Designing a small protein binder for Staphylococcus ComK

An exposed β-strand beside a patch of aromatic and aliphatic side chains poses a double chemical problem. Its backbone needs hydrogen-bond partners to replace water, while the patch needs a surface of complementary shape. Such a site was the target here, on the competence protein ComK from Staphylococcus. All structures and binding outcomes below were computed, not measured.

Target sequence: MIPHNSYHLLYIQTLQHSEHKTKCCFSTYDMVLPFPIKKVLIYYFEQHNQSYLQRLKLAKRLLAINKLVPLYISDQVVLFPIKHQRAPLQTYINALTIIGLTSTTNGVIITFENNIQLHVDEPYSLIYKKWQESTLLYHLVQKTMQIY

Starting binder sequence: MDEAVERIIEEAEKLKTDPGSDASVVRVSPTDSDDGNTVEITRSRDGRLSAADIEFIRDMVLRLYA

The 66-residue binder began with its second strand paired to the target's strand at Asp30 and Val32. Its second helix lay across target residues including Tyr29, Met31, Leu33, Phe35 and Tyr43. Each design was made from, and compared with, the best one so far, called the template. Mutations always refer to the binder.

Design 1. Arginine in place of Phe56, with methionine in place of Ile57, seemed to leave predicted affinity intact. In the second helix, Phe56 had lain against the target's Phe26, Tyr43 and Tyr44, whereas arginine reached to Tyr7. Methionine kept the contact with target Tyr29 but lost Met31. The binder's Asp53 gained a hydrogen bond to target Thr28, so new contacts may have offset lost ones. The template was retained.

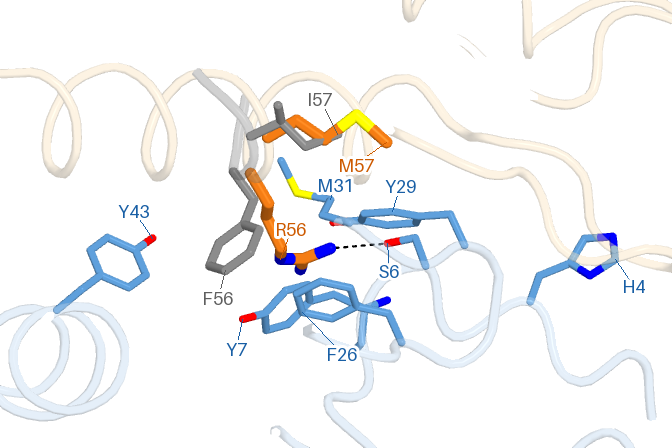
Arginine at 56 and methionine at 57 near target Tyr7, Phe26, Tyr29, Met31 and Tyr43, with old side chains gray, new ones orange and target residues blue. Here and below, any dashes link polar atoms that lie close in one sampled model; only those that persist from model to model count as bonds in the text.

Design 2. For aspartate in place of Glu40, leucine in place of Thr42 and aspartate in place of Glu55, the prediction was that binding fell sharply. Glu40 and Thr42 had paired through their backbones with target Val32 and Asp30, while Glu55, in the second helix, had no steady contact. The variant could not be placed reliably on the target. Aspartate and leucine favor strands less than the residues they replaced, which may have mattered, but no mutation was isolated and none was kept.

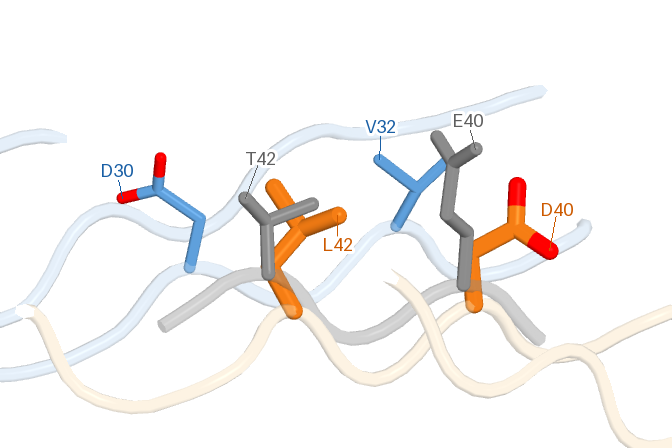
Aspartate at 40 and leucine at 42 beside target Asp30 and Val32.

Design 3. The binder carrying lysine in place of Leu64 was predicted to underperform the template by a wide margin. Near the end of the second helix, leucine had nestled against target Leu33, Phe35 and Lys39, with a backbone hydrogen bond to Lys39. No dependable binding geometry emerged for the variant, and it was dropped. A positive charge was probably costly in a greasy patch already bordered by a lysine.

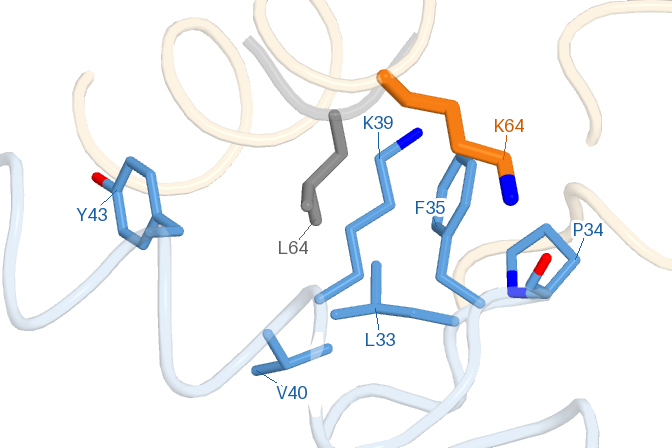
Lysine at 64, laid onto the template's pose, near target Leu33, Phe35 and Lys39.

Design 4. Relative to the template, aspartate in place of Gly36 seemed to leave modelled complex formation unaffected. This loop glycine had only grazed target Lys21 and Pro34, and aspartate brushed those residues and His20. A carboxylate near lysine might look attractive, but charges at a wet rim often contribute little. Glycine stayed.

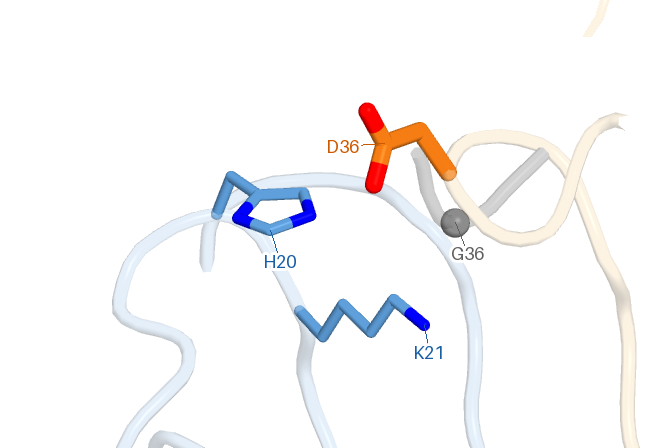
Aspartate at 36 near target His20 and Lys21.

Design 5. The variant with histidine in place of Ser44 and isoleucine in place of Leu49 showed better predicted binding. In the loop after the second strand, serine had contacted only target Thr28. Histidine kept that backbone pairing, spread onto Tyr29 and Asp30, and hydrogen-bonded to Asp30 and the backbone of Ser27. Isoleucine met Tyr29 as leucine had. Elsewhere, the binder's Arg48 gained a backbone hydrogen bond to target Thr28, and its Met60 reached target Leu33. An imidazole offers both a flat face and polar nitrogens, making histidine the likelier contributor, although the mutations came together. This became the template.

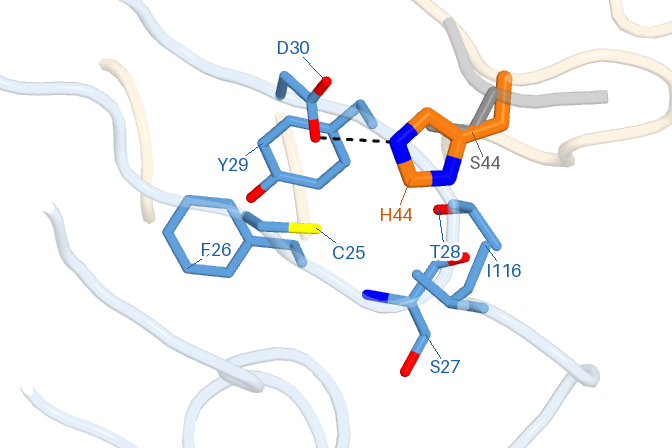
Histidine at 44 among target Ser27, Thr28, Tyr29 and Asp30.

Design 6. With lysine in place of Ile49 and isoleucine in place of Tyr65, the target was engaged far worse in the prediction. Ile49 had rested on target Tyr29, and Tyr65, ending the second helix, on target Phe35. The variant's position on the target was uncertain. Charging one nonpolar contact or removing the aromatic ring from the other could have been responsible. Both mutations were discarded.

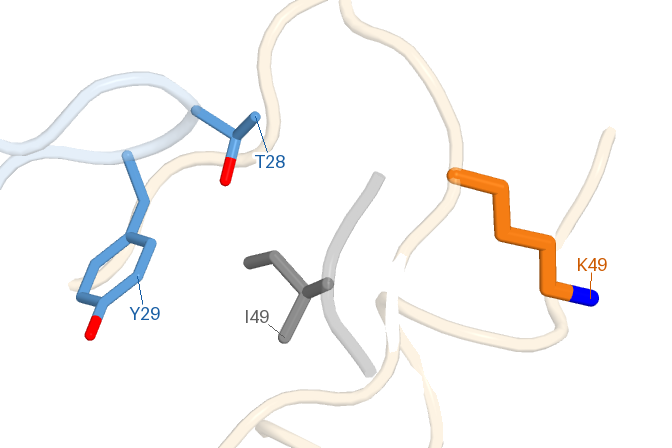
Lysine at 49, laid onto the template's pose, near target Thr28 and Tyr29.

Design 7. Phenylalanine in place of Lys16, valine in place of Thr42 and serine in place of His44 seemed to diminish predicted affinity. Position 16, in the first helix, made no steady contact either way, and valine preserved the backbone pairing with target Asp30. Serine held target Thr28 but gave up histidine's contacts with Ser27, Tyr29 and Asp30. This supported a role for the imidazole without proving it, and the template stood.

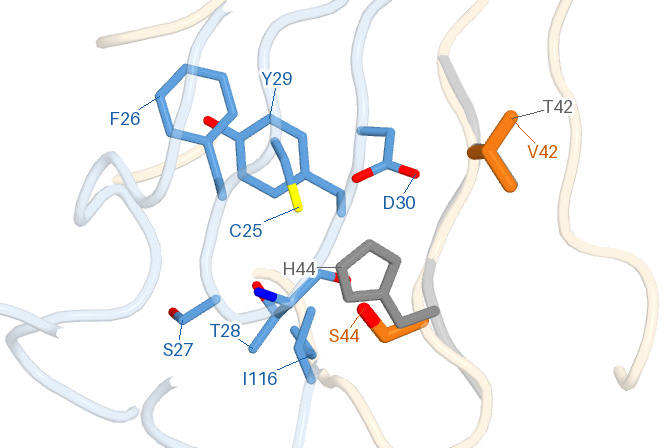
Valine at 42 and serine at 44 near target Ser27, Thr28, Tyr29 and Asp30.

Design 8. The computed call for alanine in place of Gly47 was that binding stayed about level. The added methyl group turned this loop's glancing contact with target Thr28 into a closer one, but the binder's Arg48 lost its backbone hydrogen bond to the same residue. The two effects may have cancelled. Alanine was not adopted.

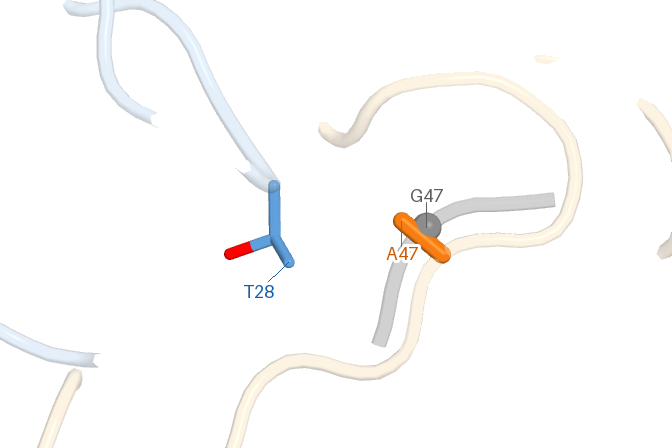
Alanine at 47 beside target Thr28.

Design 9. The binder carrying glutamine in place of Met60 and phenylalanine in place of Leu64 underperformed the template in the prediction. Methionine had touched target Leu33, Tyr43 and Tyr44; glutamine kept only Tyr44 and added a hydrogen bond to Gln47. Phenylalanine retained target Leu33 and Phe35 and reached Val40 and Tyr43, but lost Lys39. The binder's Phe56 and Asp59 lost hold of target Tyr43, and its Arg48 lost the bond to Thr28. Added polarity at 60 or bulk at 64 may have unsettled the helix, and neither was kept.

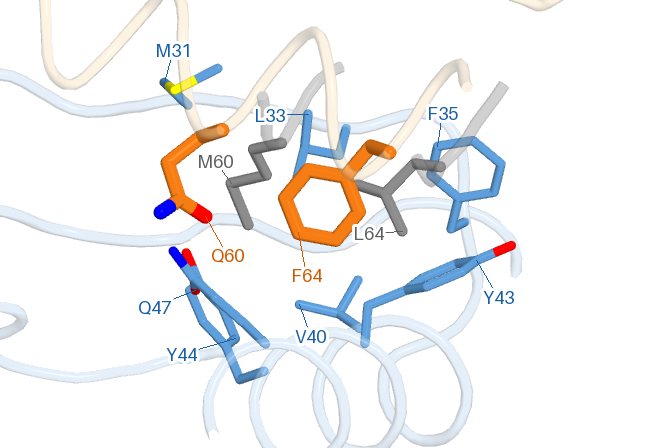
Glutamine at 60 and phenylalanine at 64 near target Leu33, Phe35, Tyr43, Tyr44 and Gln47.

Design 10. Relative to the template, phenylalanine in place of Ala4, aspartate in place of Gly20 and serine in place of Asp22 seemed to favor complex formation in the model. Position 4 lay in the first helix and the others in a loop, and none touched the target steadily before or after. The contacts therefore did not explain the result, though an effect on the binder's own fold was possible. All three passed into the new template.

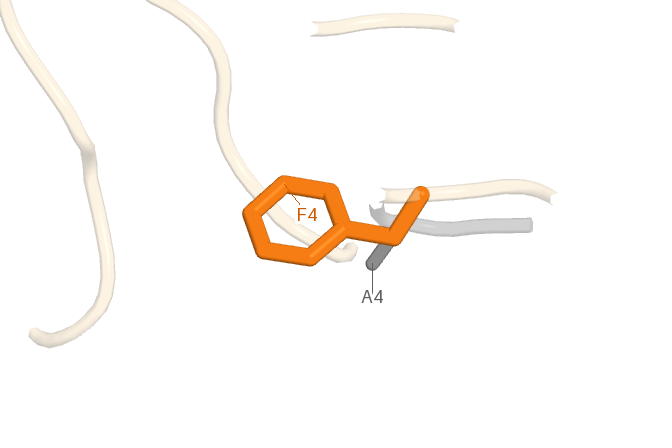
Phenylalanine at 4, with no target residue close enough to be drawn.

Design 11. The variant with serine in place of Arg63 showed essentially unchanged predicted binding. Both residues touched target Tyr43 from the second helix, suggesting that arginine's length and charge were dispensable in this template. Arginine remained.

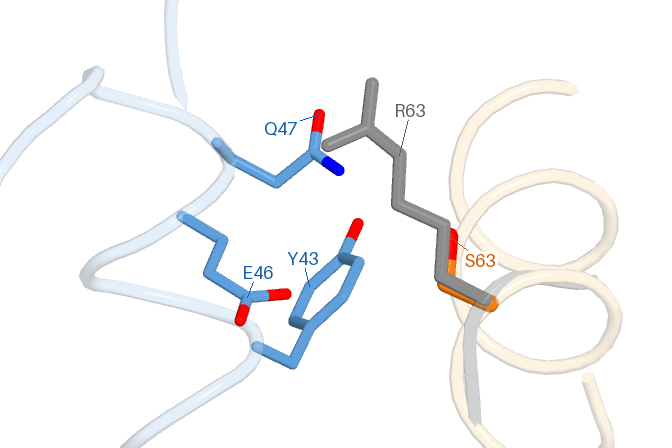
Serine at 63 near target Tyr43, Glu46 and Gln47.

Design 12. With glutamine in place of Val39, threonine in place of Asp53 and aspartate in place of Arg63, the target was expected to be engaged far worse. Val39, in the second strand, had met target Leu33, and Arg63 had met Tyr43. Asp53, in the second helix, had touched target Ser6 and Tyr29 and hydrogen-bonded to the backbone of Tyr7. No trustworthy complex was obtained for the variant. Polarity at 39, loss of the carboxylate at 53 and a negative charge near target Glu46 were all plausible causes. The template was unchanged.

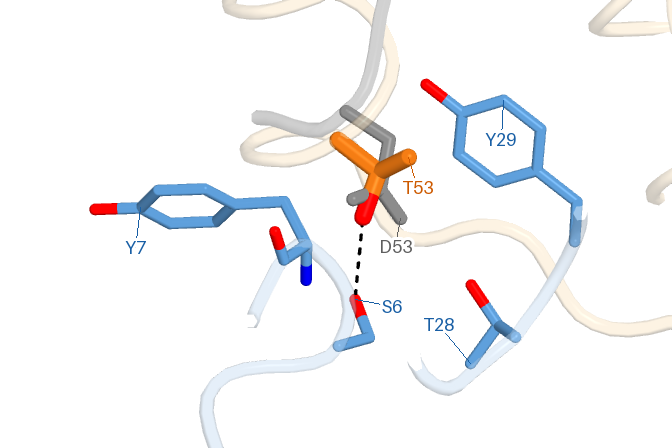
Threonine at 53 near target Ser6, Tyr7, Thr28 and Tyr29.

Design 13. Leucine in place of Val39, with glutamate in place of Asp53, seemed to diminish computed affinity. Leucine kept target Leu33 and added Met31, which the binder's Met60 also reached. Glutamate stayed against target Tyr29 but exchanged Ser6 and Tyr7 for a hydrogen bond to Thr28. Each side chain grew by one carbon, and the result suggested that fit mattered more than added contact. Neither was carried forward.

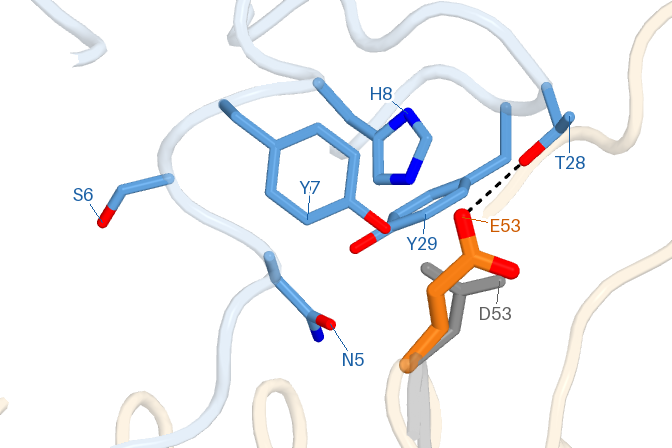
Glutamate at 53 near target Ser6, Tyr7, Thr28 and Tyr29.

Design 14. For tyrosine in place of Thr42 and threonine in place of Leu64, the computed call was a steep drop in binding. Tyrosine preserved the strand pairing and lay over target Asp30 and Val32, while the binder's Ile41 shifted from target Met31 to Tyr29. Threonine kept target Phe35 and the backbone bond to Lys39, and touched Tyr43, but lost Leu33. A small polar residue probably covered this patch poorly, although tyrosine could have shared the responsibility. Both were set aside.

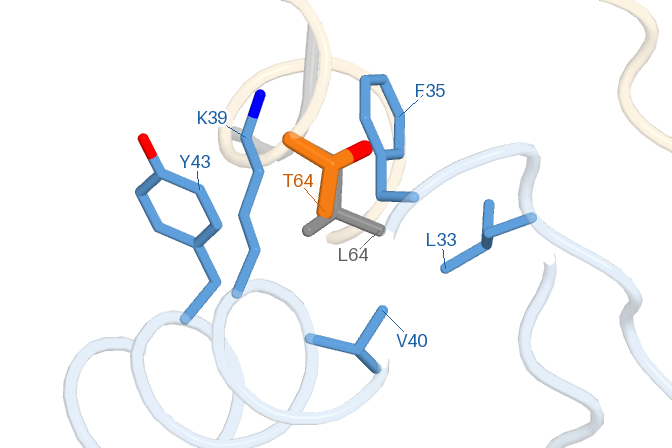
Threonine at 64 near target Leu33, Phe35, Lys39 and Tyr43.

Design 15. The binder carrying leucine in place of both Asp53 and Phe56 was predicted to fall far short of the template. Leu53 kept target Tyr29 but lost Ser6 and the hydrogen bond to Tyr7. Leu56 kept target Phe26 and Tyr43 but lost Tyr7 and Tyr44. The binder's Met60 and Leu64 both left target Leu33, although its His44 gained a bond to the backbone of Phe26. The helix appeared to have lost its grip at both ends, and the design was abandoned.

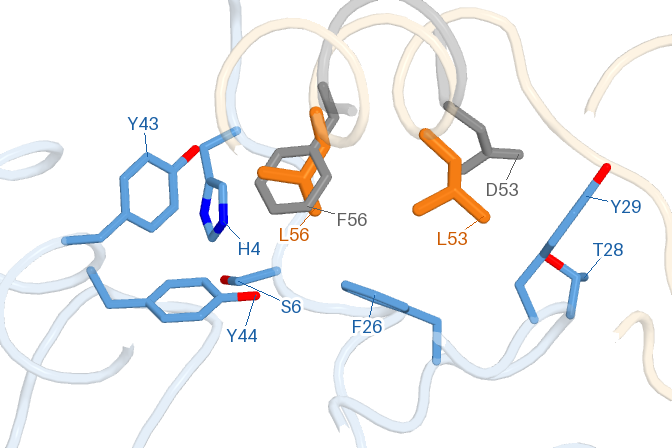
Leucines at 53 and 56 near target Ser6, Phe26, Tyr29, Tyr43 and Tyr44.

Design 16. Relative to the template, aspartate in place of Glu40, lysine in place of Arg48 and serine in place of Asp53 seemed to disfavor modelled complex formation. Asp40 kept its backbone pairing with target Val32 and added a nonpolar contact there, and Lys48 kept the bond to Thr28. Serine still touched target Tyr29 but hydrogen-bonded to the backbone of Ser6 instead of Tyr7. Suspicion again fell on position 53, though Asp40 had also featured in design 2. The template was kept.

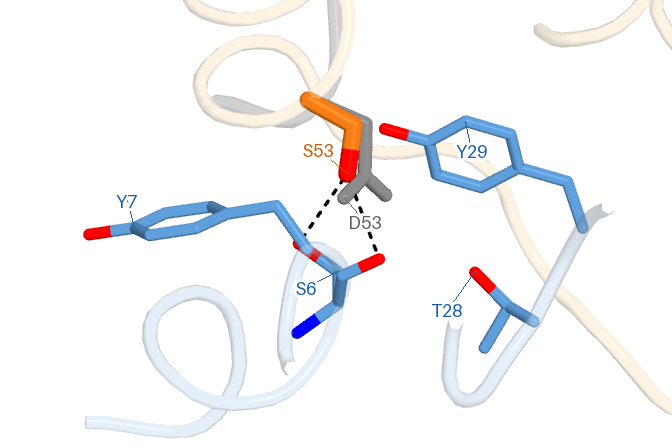
Serine at 53 near target Ser6, Tyr7, Thr28 and Tyr29.

Design 17. The variant with tyrosine in place of Ile41 showed much poorer predicted binding. Both residues met target Met31 from the second strand, and the binder's Met60 gained that contact too. The contacts alone did not account for the loss. A bulky ring may have fitted badly where a compact, β-branched side chain had sat, and isoleucine stayed.

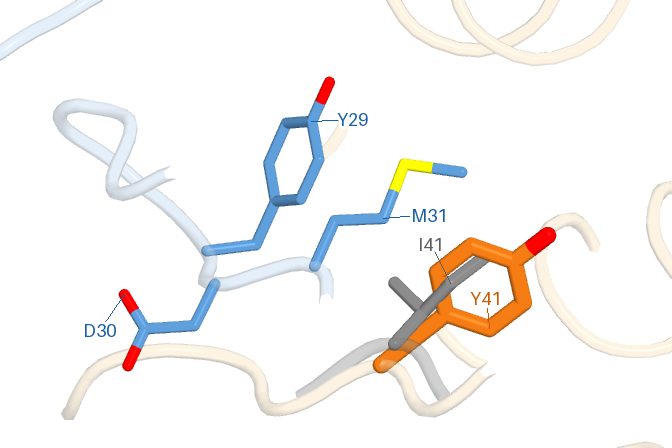
Tyrosine at 41 beside target Tyr29, Asp30 and Met31.

Design 18. With glutamine in place of Thr38 and phenylalanine in place of Ile41, the modelled target was engaged worse than by the template. Loop position 38 only skimmed target Val32 and Pro34 in either form. Phenylalanine touched target Met31, as did the binder's Met60, but its Val39 lost target Leu33. The loss was milder than with tyrosine, consistent with ring bulk being unwelcome and a hydroxyl adding to the cost. Neither mutation was kept.

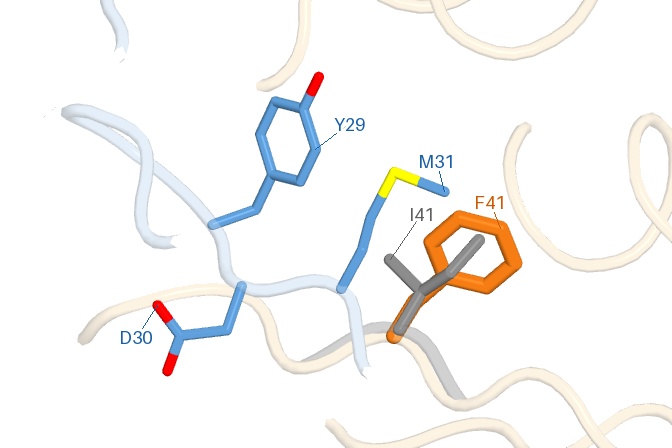
Phenylalanine at 41 beside target Tyr29, Asp30 and Met31.

Design 19. Leucine in place of Val5 seemed to enhance predicted affinity. Neither residue touched the target steadily from the first helix. Elsewhere, the binder's Asp59 and Arg63 gained hydrogen bonds to target Gln47, while its Ile41 lost Met31. Leucine favors helices more than valine does and may have adjusted the fold, but any such effect was indirect. The mutation was kept.

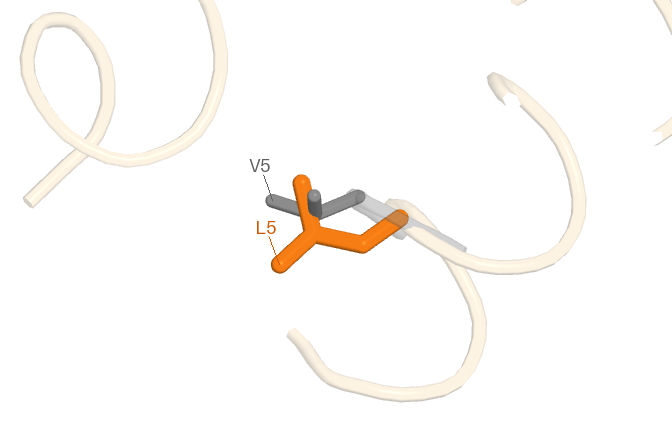
Leucine at 5, with no target residue close enough to be drawn.

Design 19 was the best overall, with a confidently modelled interface and far better predicted binding than the start. It carried the mutations to Phe4, Leu5, Asp20, Ser22, His44 and Ile49.

Final binder sequence: MDEFLERIIEEAEKLKTDPDSSASVVRVSPTDSDDGNTVEITRHRDGRISAADIEFIRDMVLRLYA

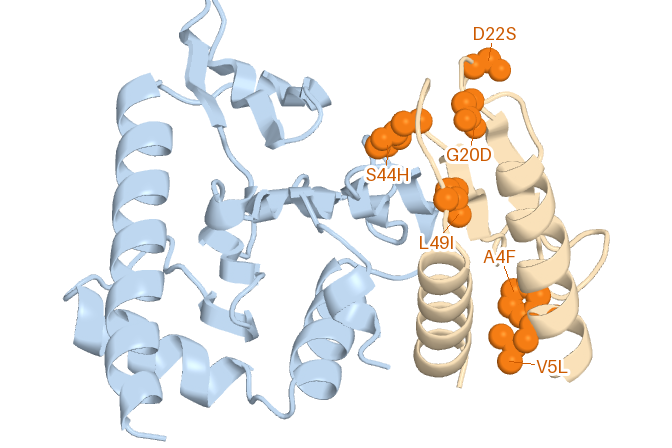
The whole final complex, with the target pale blue, the binder pale orange and side chains that differ from the start as orange spheres.

For this target, the predictions favored a binder strand pairing with target Val32 and Asp30 through positions 40 and 42, followed by histidine at 44 to add hydrogen bonds around target Ser27 to Asp30. They favored compact, branched residues at 39 and 41, and aromatic rings at 41 were best avoided. Nonpolar side chains at 49 and 57 covered target Tyr29. Along the helix, the favored set was Phe56, Met60, Leu64 and Tyr65, spanning target Phe26, Tyr43, Leu33 and Phe35, although arginine at 56 was tolerated alongside methionine at 57. The clearest warning was against lysine at 64, where designs with threonine or phenylalanine also fared poorly. Aspartate at 53 appeared worth keeping, since every design replacing it lost ground, though always with other mutations present. The binder's Asp59 and Arg63 supplied polar contacts around target Tyr43 and Gln47, but position 63, like 36 and 47, tolerated the single mutation tried there. Finally, the predictions also rewarded some mutations away from the interface, perhaps through the fold that held these contacts in place.